# Mutating a nanobody against a cupin domain-containing protein

The target is a cupin domain-containing protein from the Terrabacteria group.

Target sequence: MFPVGNPNVAYEKYFTGRTFLAPLTSGQSMGVANVTFIDGAHTFWHIHHGTCQILVAESGSGYVQIWGQEPVELIPGVVFTVPEGVKHWHGAAPGKMMQHLSIMQSNSEVSTEWLEPVDAKFFESLRK

Starting nanobody, numbered sequentially along the chain: EVQLVESGGGLVQAGGSLRLSCVASGISLSNRIMAWYRQPPGNERDWVATIDGDDTSYADSVKGRFTVSRDNAKNTLYLQMNSLEPEDTATYYCWDPDAMIWGQGTLVTVSS

Predicted structure:
Amino acid sequence: MFPVGNPNVAYEKYFTGRTFLAPLTSGQSMGVANVTFIDGAHTFWHIHHGTCQILVAESGSGYVQIWGQEPVELIPGVVFTVPEGVKHWHGAAPGKMMQHLSIMQSNSEVSTEWLEPVDAKFFESLRK
Amino acid sequence: EVQLVESGGGLVQAGGSLRLSCVASGISLSNRIMAWYRQPPGNERDWVATIDGDDTSYADSVKGRFTVSRDNAKNTLYLQMNSLEPEDTATYYCWDPDAMIWGQGTLVTVSS
């Protein structure tokens, strides 16, 4: 099991709901962090520049969605790669918790562009 | 090449103060979210403080005692640590969450 870490204060104003972040690496090439989403918490729409983002679903139930495509369910064992420069969001399904690893390059060319919140009616429609 | 270099750590008696510095090169800190983490001996890294523009946030264990700030002219992030306690003993790191870049750390030891 990976640690839950601390409340995700660095990005909390770009997330809906409560999340926790545990940075797992201190290397110079790749960054790995465990992210825990509580009770339907999820990111706003965003873009990672200079890196792809690999999501490794560890526990719970959630989604990742590339802009313009249908959401893809994140359940334990699913690995999903968001290509560099692609608008997306991810997080727990409504009423669920979810944990995933986030794997990205770690260098000066990497930045995150935070966009709008996920539409609340659309998000709630993902409830099963 | 982006580098974050911490300094200012050392040995201090309980109740004392230290100011840590994190000098950045290769990027400007003025537009970035920056954070301080600390790693107590034999433990994982714990979040300490975050600065995002003028907004600052602190872990409950340091609130009221620690202050994060930055000096854009010197491209430097600061952590002013007051009323230090033995449990504040740790290696302190600055972190750029967007670039996922850590500094090398500066050791703070608080003796009772």

All structures and binding outcomes here are computed predictions, with no measured affinity behind them.

## Step 1: W95->V + P97->Q + M100->L

What is the expected binding outcome of W95->V + P97->Q + M100->L in the binder's CDR3?

Probably improved binding, so this becomes the running best. Valine gives up the tryptophan's packing against target L21 and P23. Q97 keeps the proline's contacts with target Y11, and L100 lies against target G31, M104 and S106 as methionine did. Elsewhere, binder R32 and D52 gain hydrogen bonds to target V110 and Y14, respectively. This step alone cannot credit any one mutation.

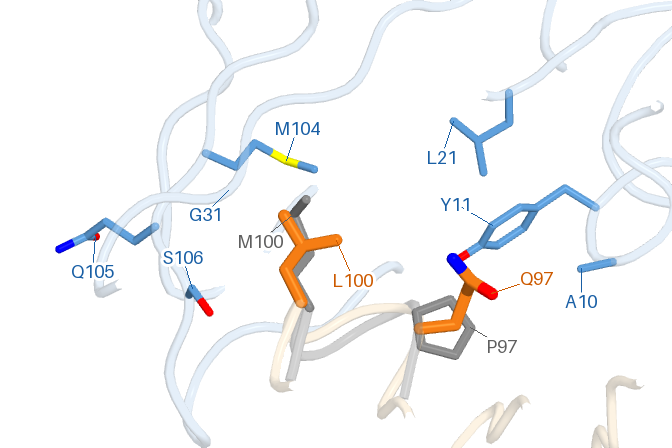
M100->L and P97->Q near target Y11, G31, M104 and S106, with old side chains gray, new ones orange and target residues blue. In every panel, a dashed line is a polar contact in that particular model; the description keeps to bonds found in a majority of the models.

## Step 2: Q97->P

If Q97->P were adopted, would it be worth keeping?

No, predicted binding declines sharply. Binder Q97 rests against target Y11 and hydrogen-bonds to it through its own backbone, whereas the proline variant has no reliable placement on the target. Proline made those same contacts in the starting design, so its rigid ring may be harder to accommodate in the altered loop.

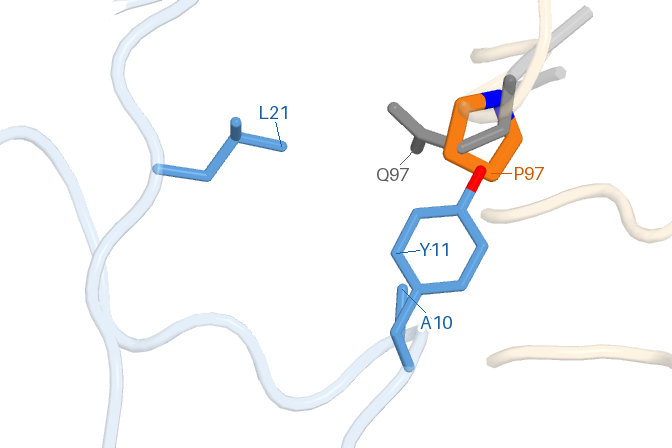
Q97->P beside target A10, Y11 and L21.

## Step 3: I27->Q + R32->N + D52->Y

Following I27->Q + R32->N + D52->Y, how does the binder compare with the running best?

It is predicted to bind far worse. In the binder's CDR1, I27 touches target S108 and R32 hydrogen-bonds to the backbone of target V110. In CDR2, D52 forms a salt bridge with target K13 and a hydrogen bond with target Y14. With all three replaced, no convincing complex emerges, and their separate effects are unclear.

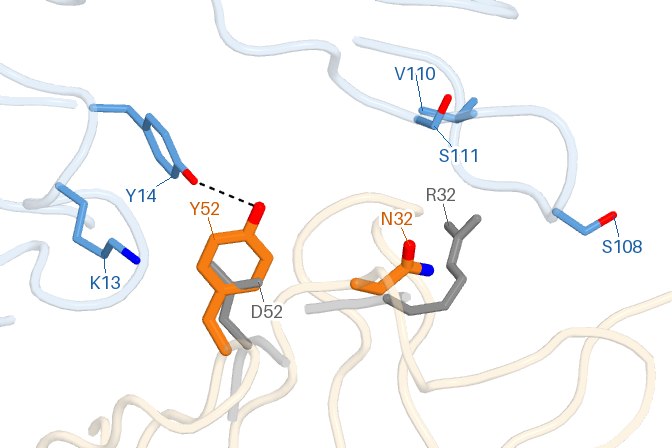
D52->Y and R32->N with target K13, Y14, S108 and V110.

## Step 4: I33->Y

Is the I33->Y variant worse at binding the target than the running best?

Yes, it is predicted to be much worse. The CDR1 isoleucine offers a compact, nonpolar surface to the ring of target Y11. The tyrosine variant cannot be placed with confidence, perhaps because a larger side chain with a polar tip does not fit there.

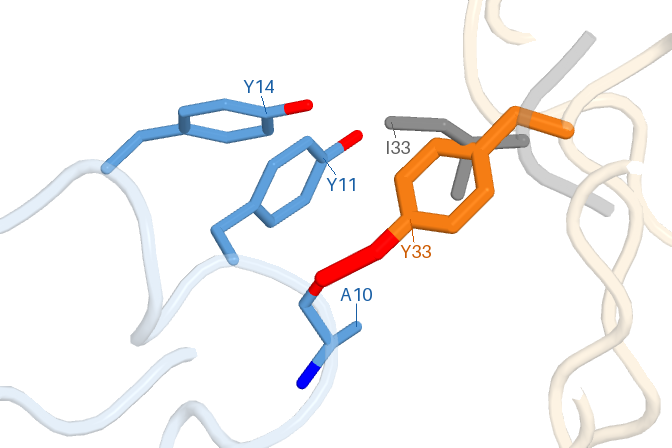
I33->Y near target A10, Y11 and Y14.

## Step 5: D52->Y

Does D52->Y alone leave binding increased, decreased or unchanged?

Greatly decreased, by prediction. Tyrosine removes the binder carboxylate that engages target K13 and Y14, and the bound arrangement becomes uncertain. Lost charge and added bulk are both plausible causes. This mutation could by itself account for the decline in step 3.

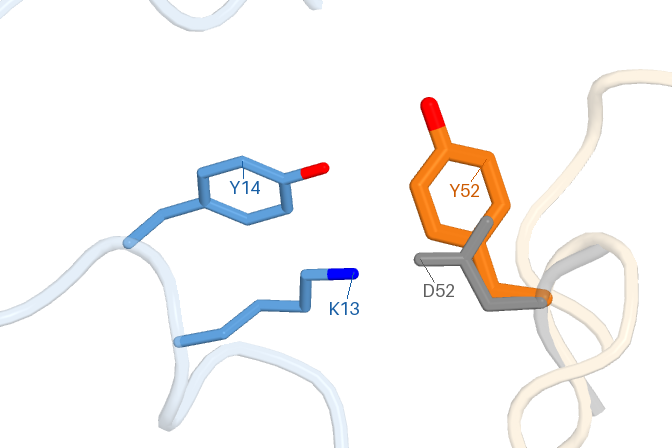
D52->Y beside target K13 and Y14.

## Step 6: D52->Q

What is D52->Q expected to do to binding?

Probably diminish it. Binder Q52 still hydrogen-bonds to target K13, but the salt bridge and the bond to target Y14 are gone. A neutral amide appears to be only a partial substitute for a negative charge beside this lysine.

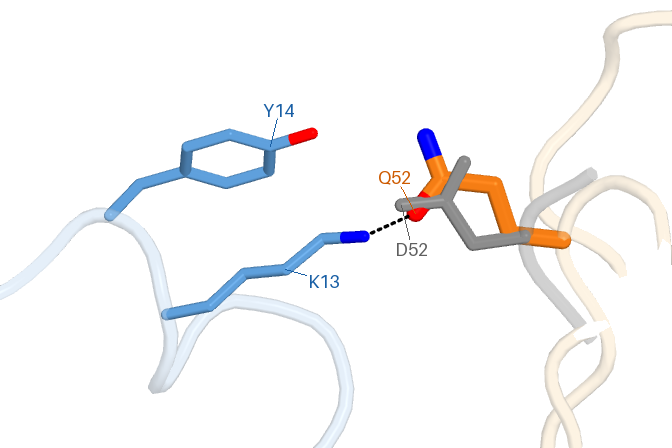
D52->Q with target K13 and Y14.

## Step 7: Q97->A

Would Q97->A be worth keeping for binding purposes?

No, modelled binding declines with it. Binder A97 retains both the backbone hydrogen bond and the packing with target Y11, so the contacts do not explain the loss.

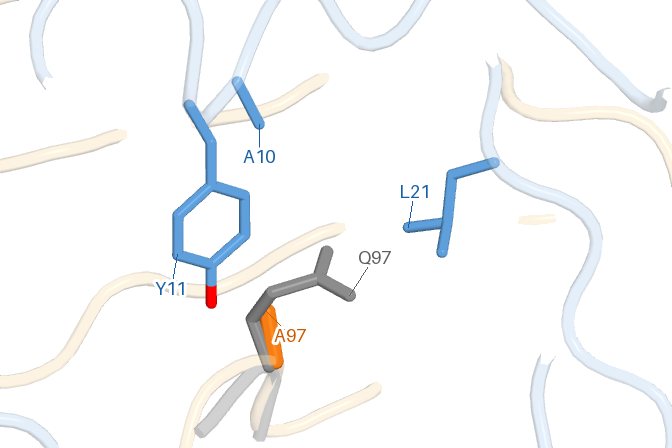
Q97->A near target A10, Y11 and L21.

## Step 8: D52->K

After D52->K, how does binding compare with that of the running best?

It is predicted to be weaker. Binder K52 keeps a hydrogen bond to target Y14 but cannot form the salt bridge with target K13. Putting one positive charge near another probably adds to the cost.

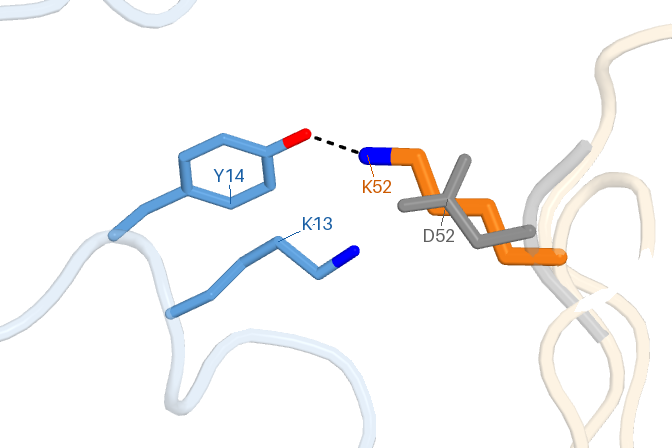
D52->K next to target K13 and Y14.

## Step 9: D52->F

Is the D52->F variant a poorer binder than the running best?

Yes, far poorer in the prediction. Phenylalanine makes neither of the aspartate's polar contacts and only grazes target Y14. New contacts between binder D98 and target Y11 do not compensate. Both aromatic replacements fare worse than glutamine or lysine, suggesting that this site tolerates a flexible polar chain better than a bulky ring.

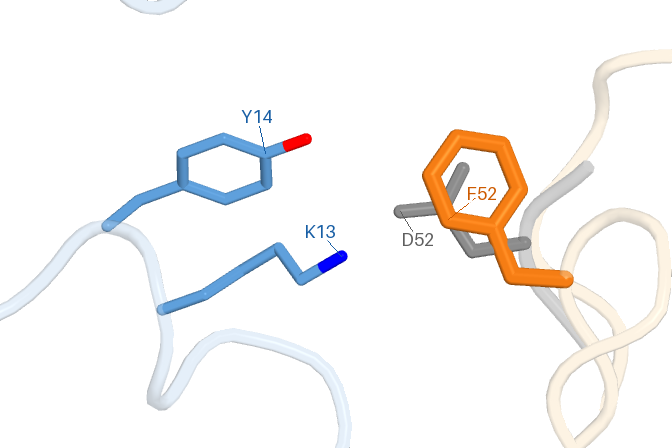
D52->F alongside target K13 and Y14.

## Step 10: D98->R + A99->P + L100->F

Is binding increased, decreased or unchanged by D98->R + A99->P + L100->F?

Computed binding is greatly decreased. In the running best, these CDR3 residues hydrogen-bond to target Y11, S106 and N107 and cover target G31 and M104. The variant finds no dependable binding position. It reverses a charge, stiffens the backbone and adds an aromatic ring at once, and any of these could be responsible.

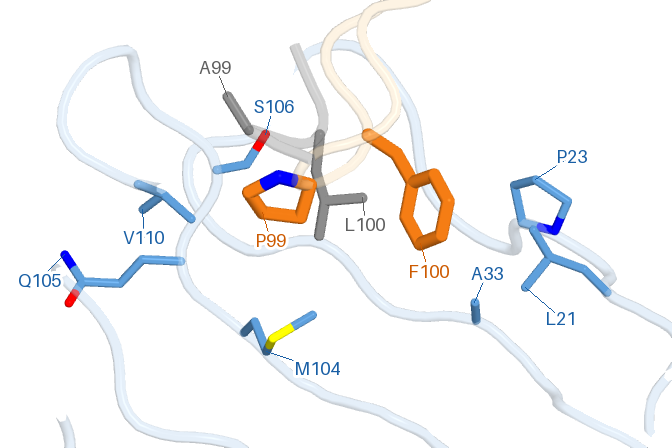
L100->F and A99->P near target L21, P23, M104, S106 and V110.

## Step 11: D52->Q + L100->T

What binding outcome is expected from D52->Q + L100->T?

Probably about unchanged binding, and the running best stays. Binder Q52 loses the salt bridge but here hydrogen-bonds to both target K13 and Y14. Binder T100 trades leucine's packing for an added hydrogen bond to target S106. Since D52->Q alone is unfavorable, threonine may be offsetting it, with a hydroxyl that suits the target's serine.

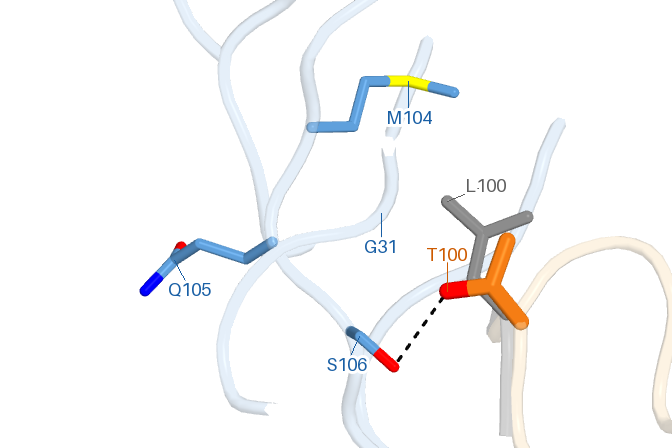
L100->T with target G31, M104, Q105 and S106.

## Step 12: A99->L

If A99->L were adopted, would it be worth keeping?

Yes, predicted binding improves, and the mutation joins the running best. Binder A99 holds target S106 and N107 through backbone hydrogen bonds. Leucine keeps the first bond, loses the second, and lays its side chain against target S106, N107 and V110. This added packing plausibly outweighs the losses, which also include the bond from binder R45 to target S26.

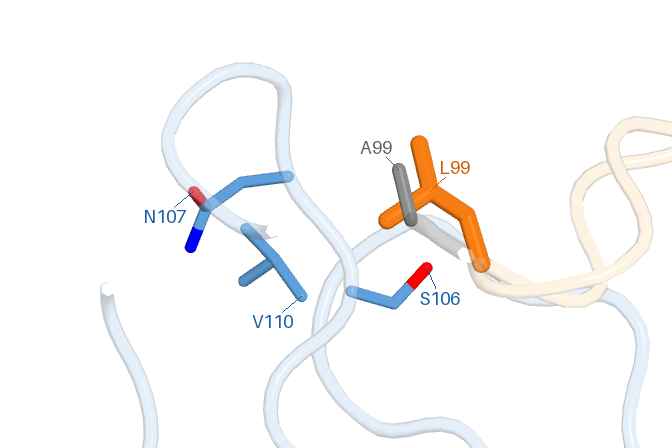
A99->L beside target S106, N107 and V110.

## Step 13: L100->Y

Following L100->Y, how does the binder compare with the running best?

It is expected to bind much worse. Binder L100 now sits against target P23, G31 and V32, and tyrosine extends that reach to target L21 and A33. Meanwhile, binder W47, D98 and I101 lose contacts with target N6, Y11 and Q28, respectively. Fitting the large ring against these target strands may shift the rest of the binder, so touching more residues locally need not help.

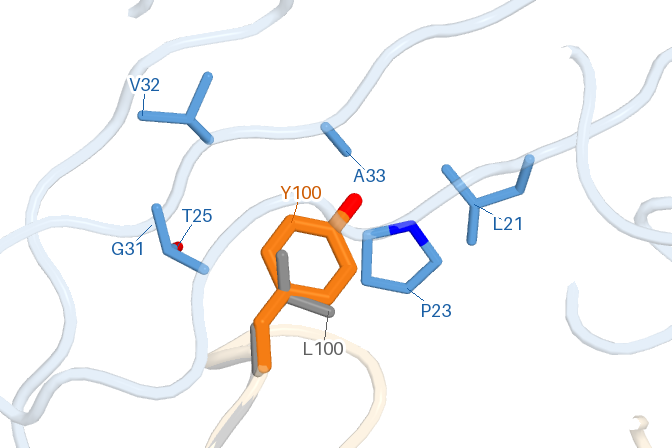
L100->Y among target L21, P23, G31, V32 and A33.

## Step 14: Q97->P

With binder L99 in place, is the Q97->P variant worse at binding than the running best?

Yes, it is predicted to be worse, though the drop is smaller than in step 2. Proline still touches target Y11 but loses the backbone hydrogen bond to it and the packing against target A10. Binder W47 also lets go of target N6, while binder R45 and D98 gain hydrogen bonds. Proline's cost seems to depend on the surrounding loop.

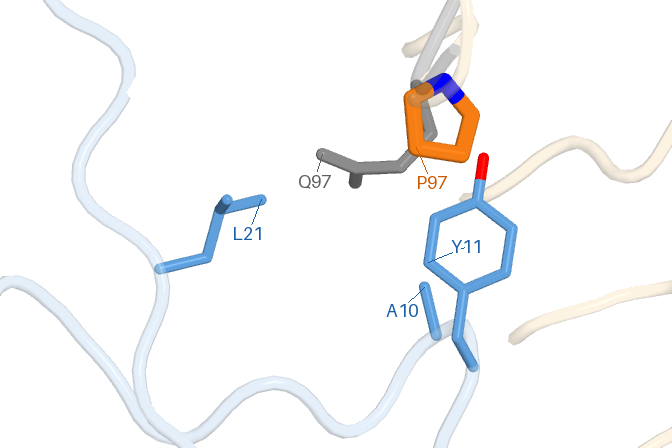
Q97->P with target A10, Y11 and L21.

## Step 15: S30->R + Q97->P

Does S30->R + Q97->P increase binding, decrease it or leave it unchanged?

It decreases predicted binding. Position 30 in the binder's CDR1 makes no lasting target contact as either serine or arginine. Binder P97 touches target A10 and Y11 but again lacks the backbone bond to Y11. The resemblance to step 14 points to proline as the likelier cause.

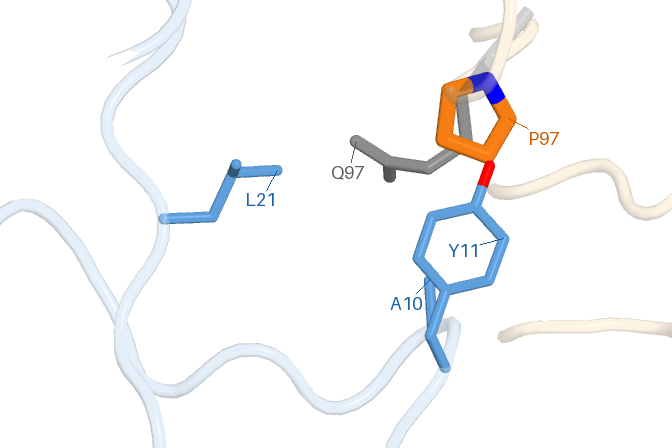
Q97->P shown near target A10, Y11 and L21.

## Step 16: I33->H + L99->G

What is the expected binding outcome of I33->H + L99->G?

Probably greatly diminished binding. Histidine puts a polar ring where binder I33 meets target Y11, and glycine removes the side chain lying against target S106, N107 and V110. No trustworthy bound structure results. Lost packing and a floppier CDR3 are reasonable explanations, but the two mutations cannot be separated.

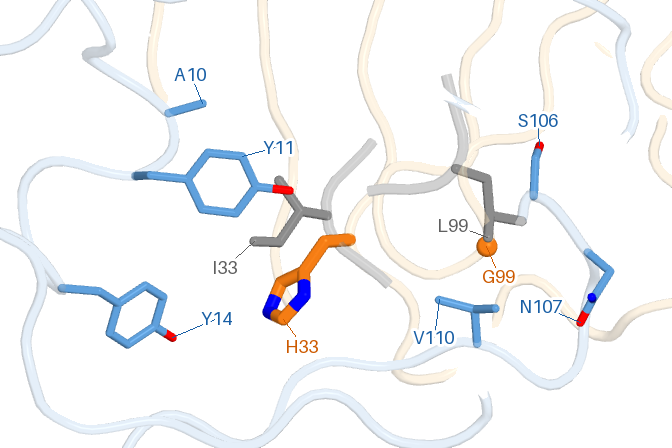
L99->G and I33->H with target Y11, Y14, S106, N107 and V110.

## Step 17: S57->T + V95->W

Would S57->T + V95->W be worth adopting?

Yes, modelled binding improves, and both mutations enter the running best. Binder V95 has no consistent target contact, whereas the restored tryptophan reaches target P23. In CDR2, S57 only brushes target V9, and T57 makes no lasting contact. Aromatic faces pair well with proline rings, which offers one explanation. However, neither mutation is tried alone, and binder I33 and D52 also gain packing against target Y14.

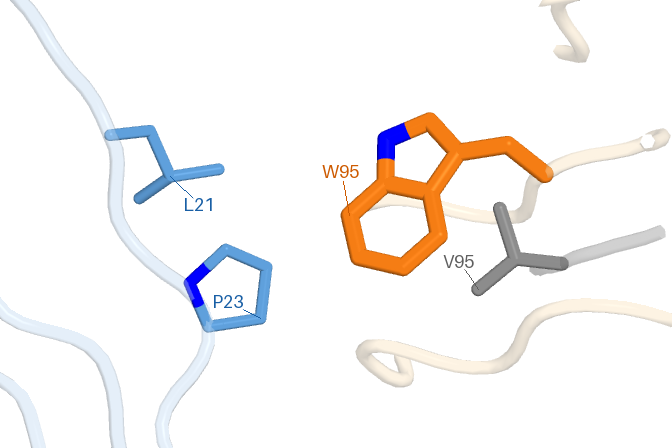
V95->W beside target L21 and P23.

## Step 18: T50->Y + D98->N + L100->Y

After T50->Y + D98->N + L100->Y, how does the binder compare with the running best?

It is predicted to bind far worse. Beforehand, binder T50 touches target A10, binder D98 hydrogen-bonds to target Y11 and T112, and binder L100 covers target G31, V32 and A33. With two rings added and a charge removed, the binder has no reliable placement. L100->Y is already unfavorable alone in step 13, so the roles of the other two remain uncertain.

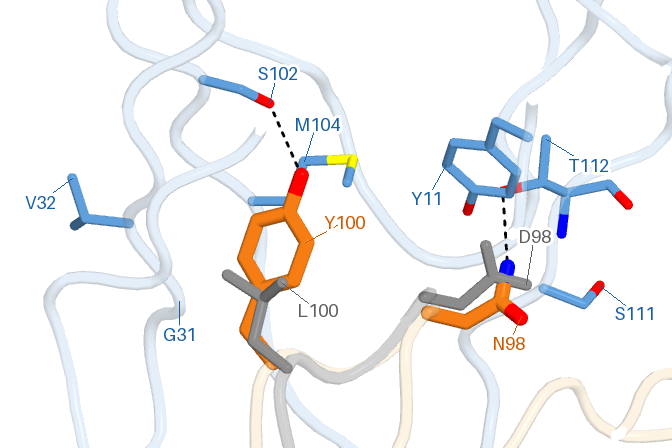
L100->Y and D98->N near target Y11, G31, V32 and T112.

## Which design is best overall?

The design from step 17 is, carrying S57->T + P97->Q + A99->L + M100->L, with W95 back as it began. It is predicted to bind far better than the starting nanobody, and confidence in its modelled interface is moderate.

Final sequence: EVQLVESGGGLVQAGGSLRLSCVASGISLSNRIMAWYRQPPGNERDWVATIDGDDTTYADSVKGRFTVSRDNAKNTLYLQMNSLEPEDTATYYCWDQDLLIWGQGTLVTVSS

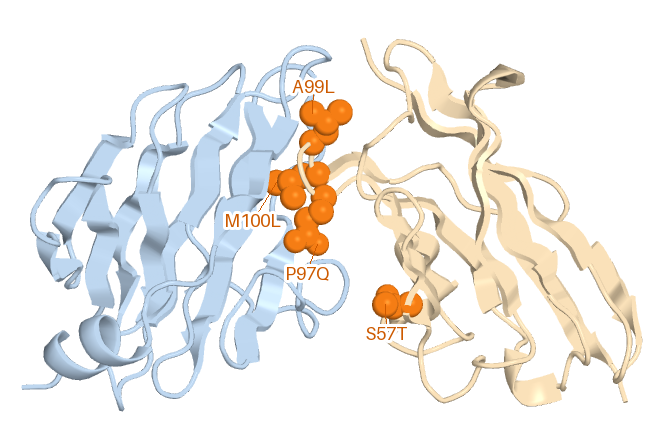
The whole final complex, with the target pale blue, the binder pale orange and the side chains that differ from the start as orange spheres.

## What does this target want from a binder?

Against the target loop bearing Y11, K13 and Y14, the predictions favor a small acid at binder position 52 and a compact hydrophobic residue at 33. Aspartate outperforms every single replacement tried at 52, and binder D55 also pairs with target K13 in the final model. Binder W47 and T50 add packing around target A10.

In the binder's CDR3, the favored combination places W95 over target P23, Q97 against target Y11 and L21, and D98 within hydrogen-bonding reach of target Y11 and T112. W95 and D98 are never changed alone, so their individual value is less certain. Leucine at binder 99 supplies packing against target S106 and V110. A modestly sized side chain at binder 100 suits the target strand from G31 to A33: leucine is retained, and threonine may also serve.

The predictions argue against aromatic or positive residues at binder position 52, tyrosine at 33 or 100, and proline or alanine at 97.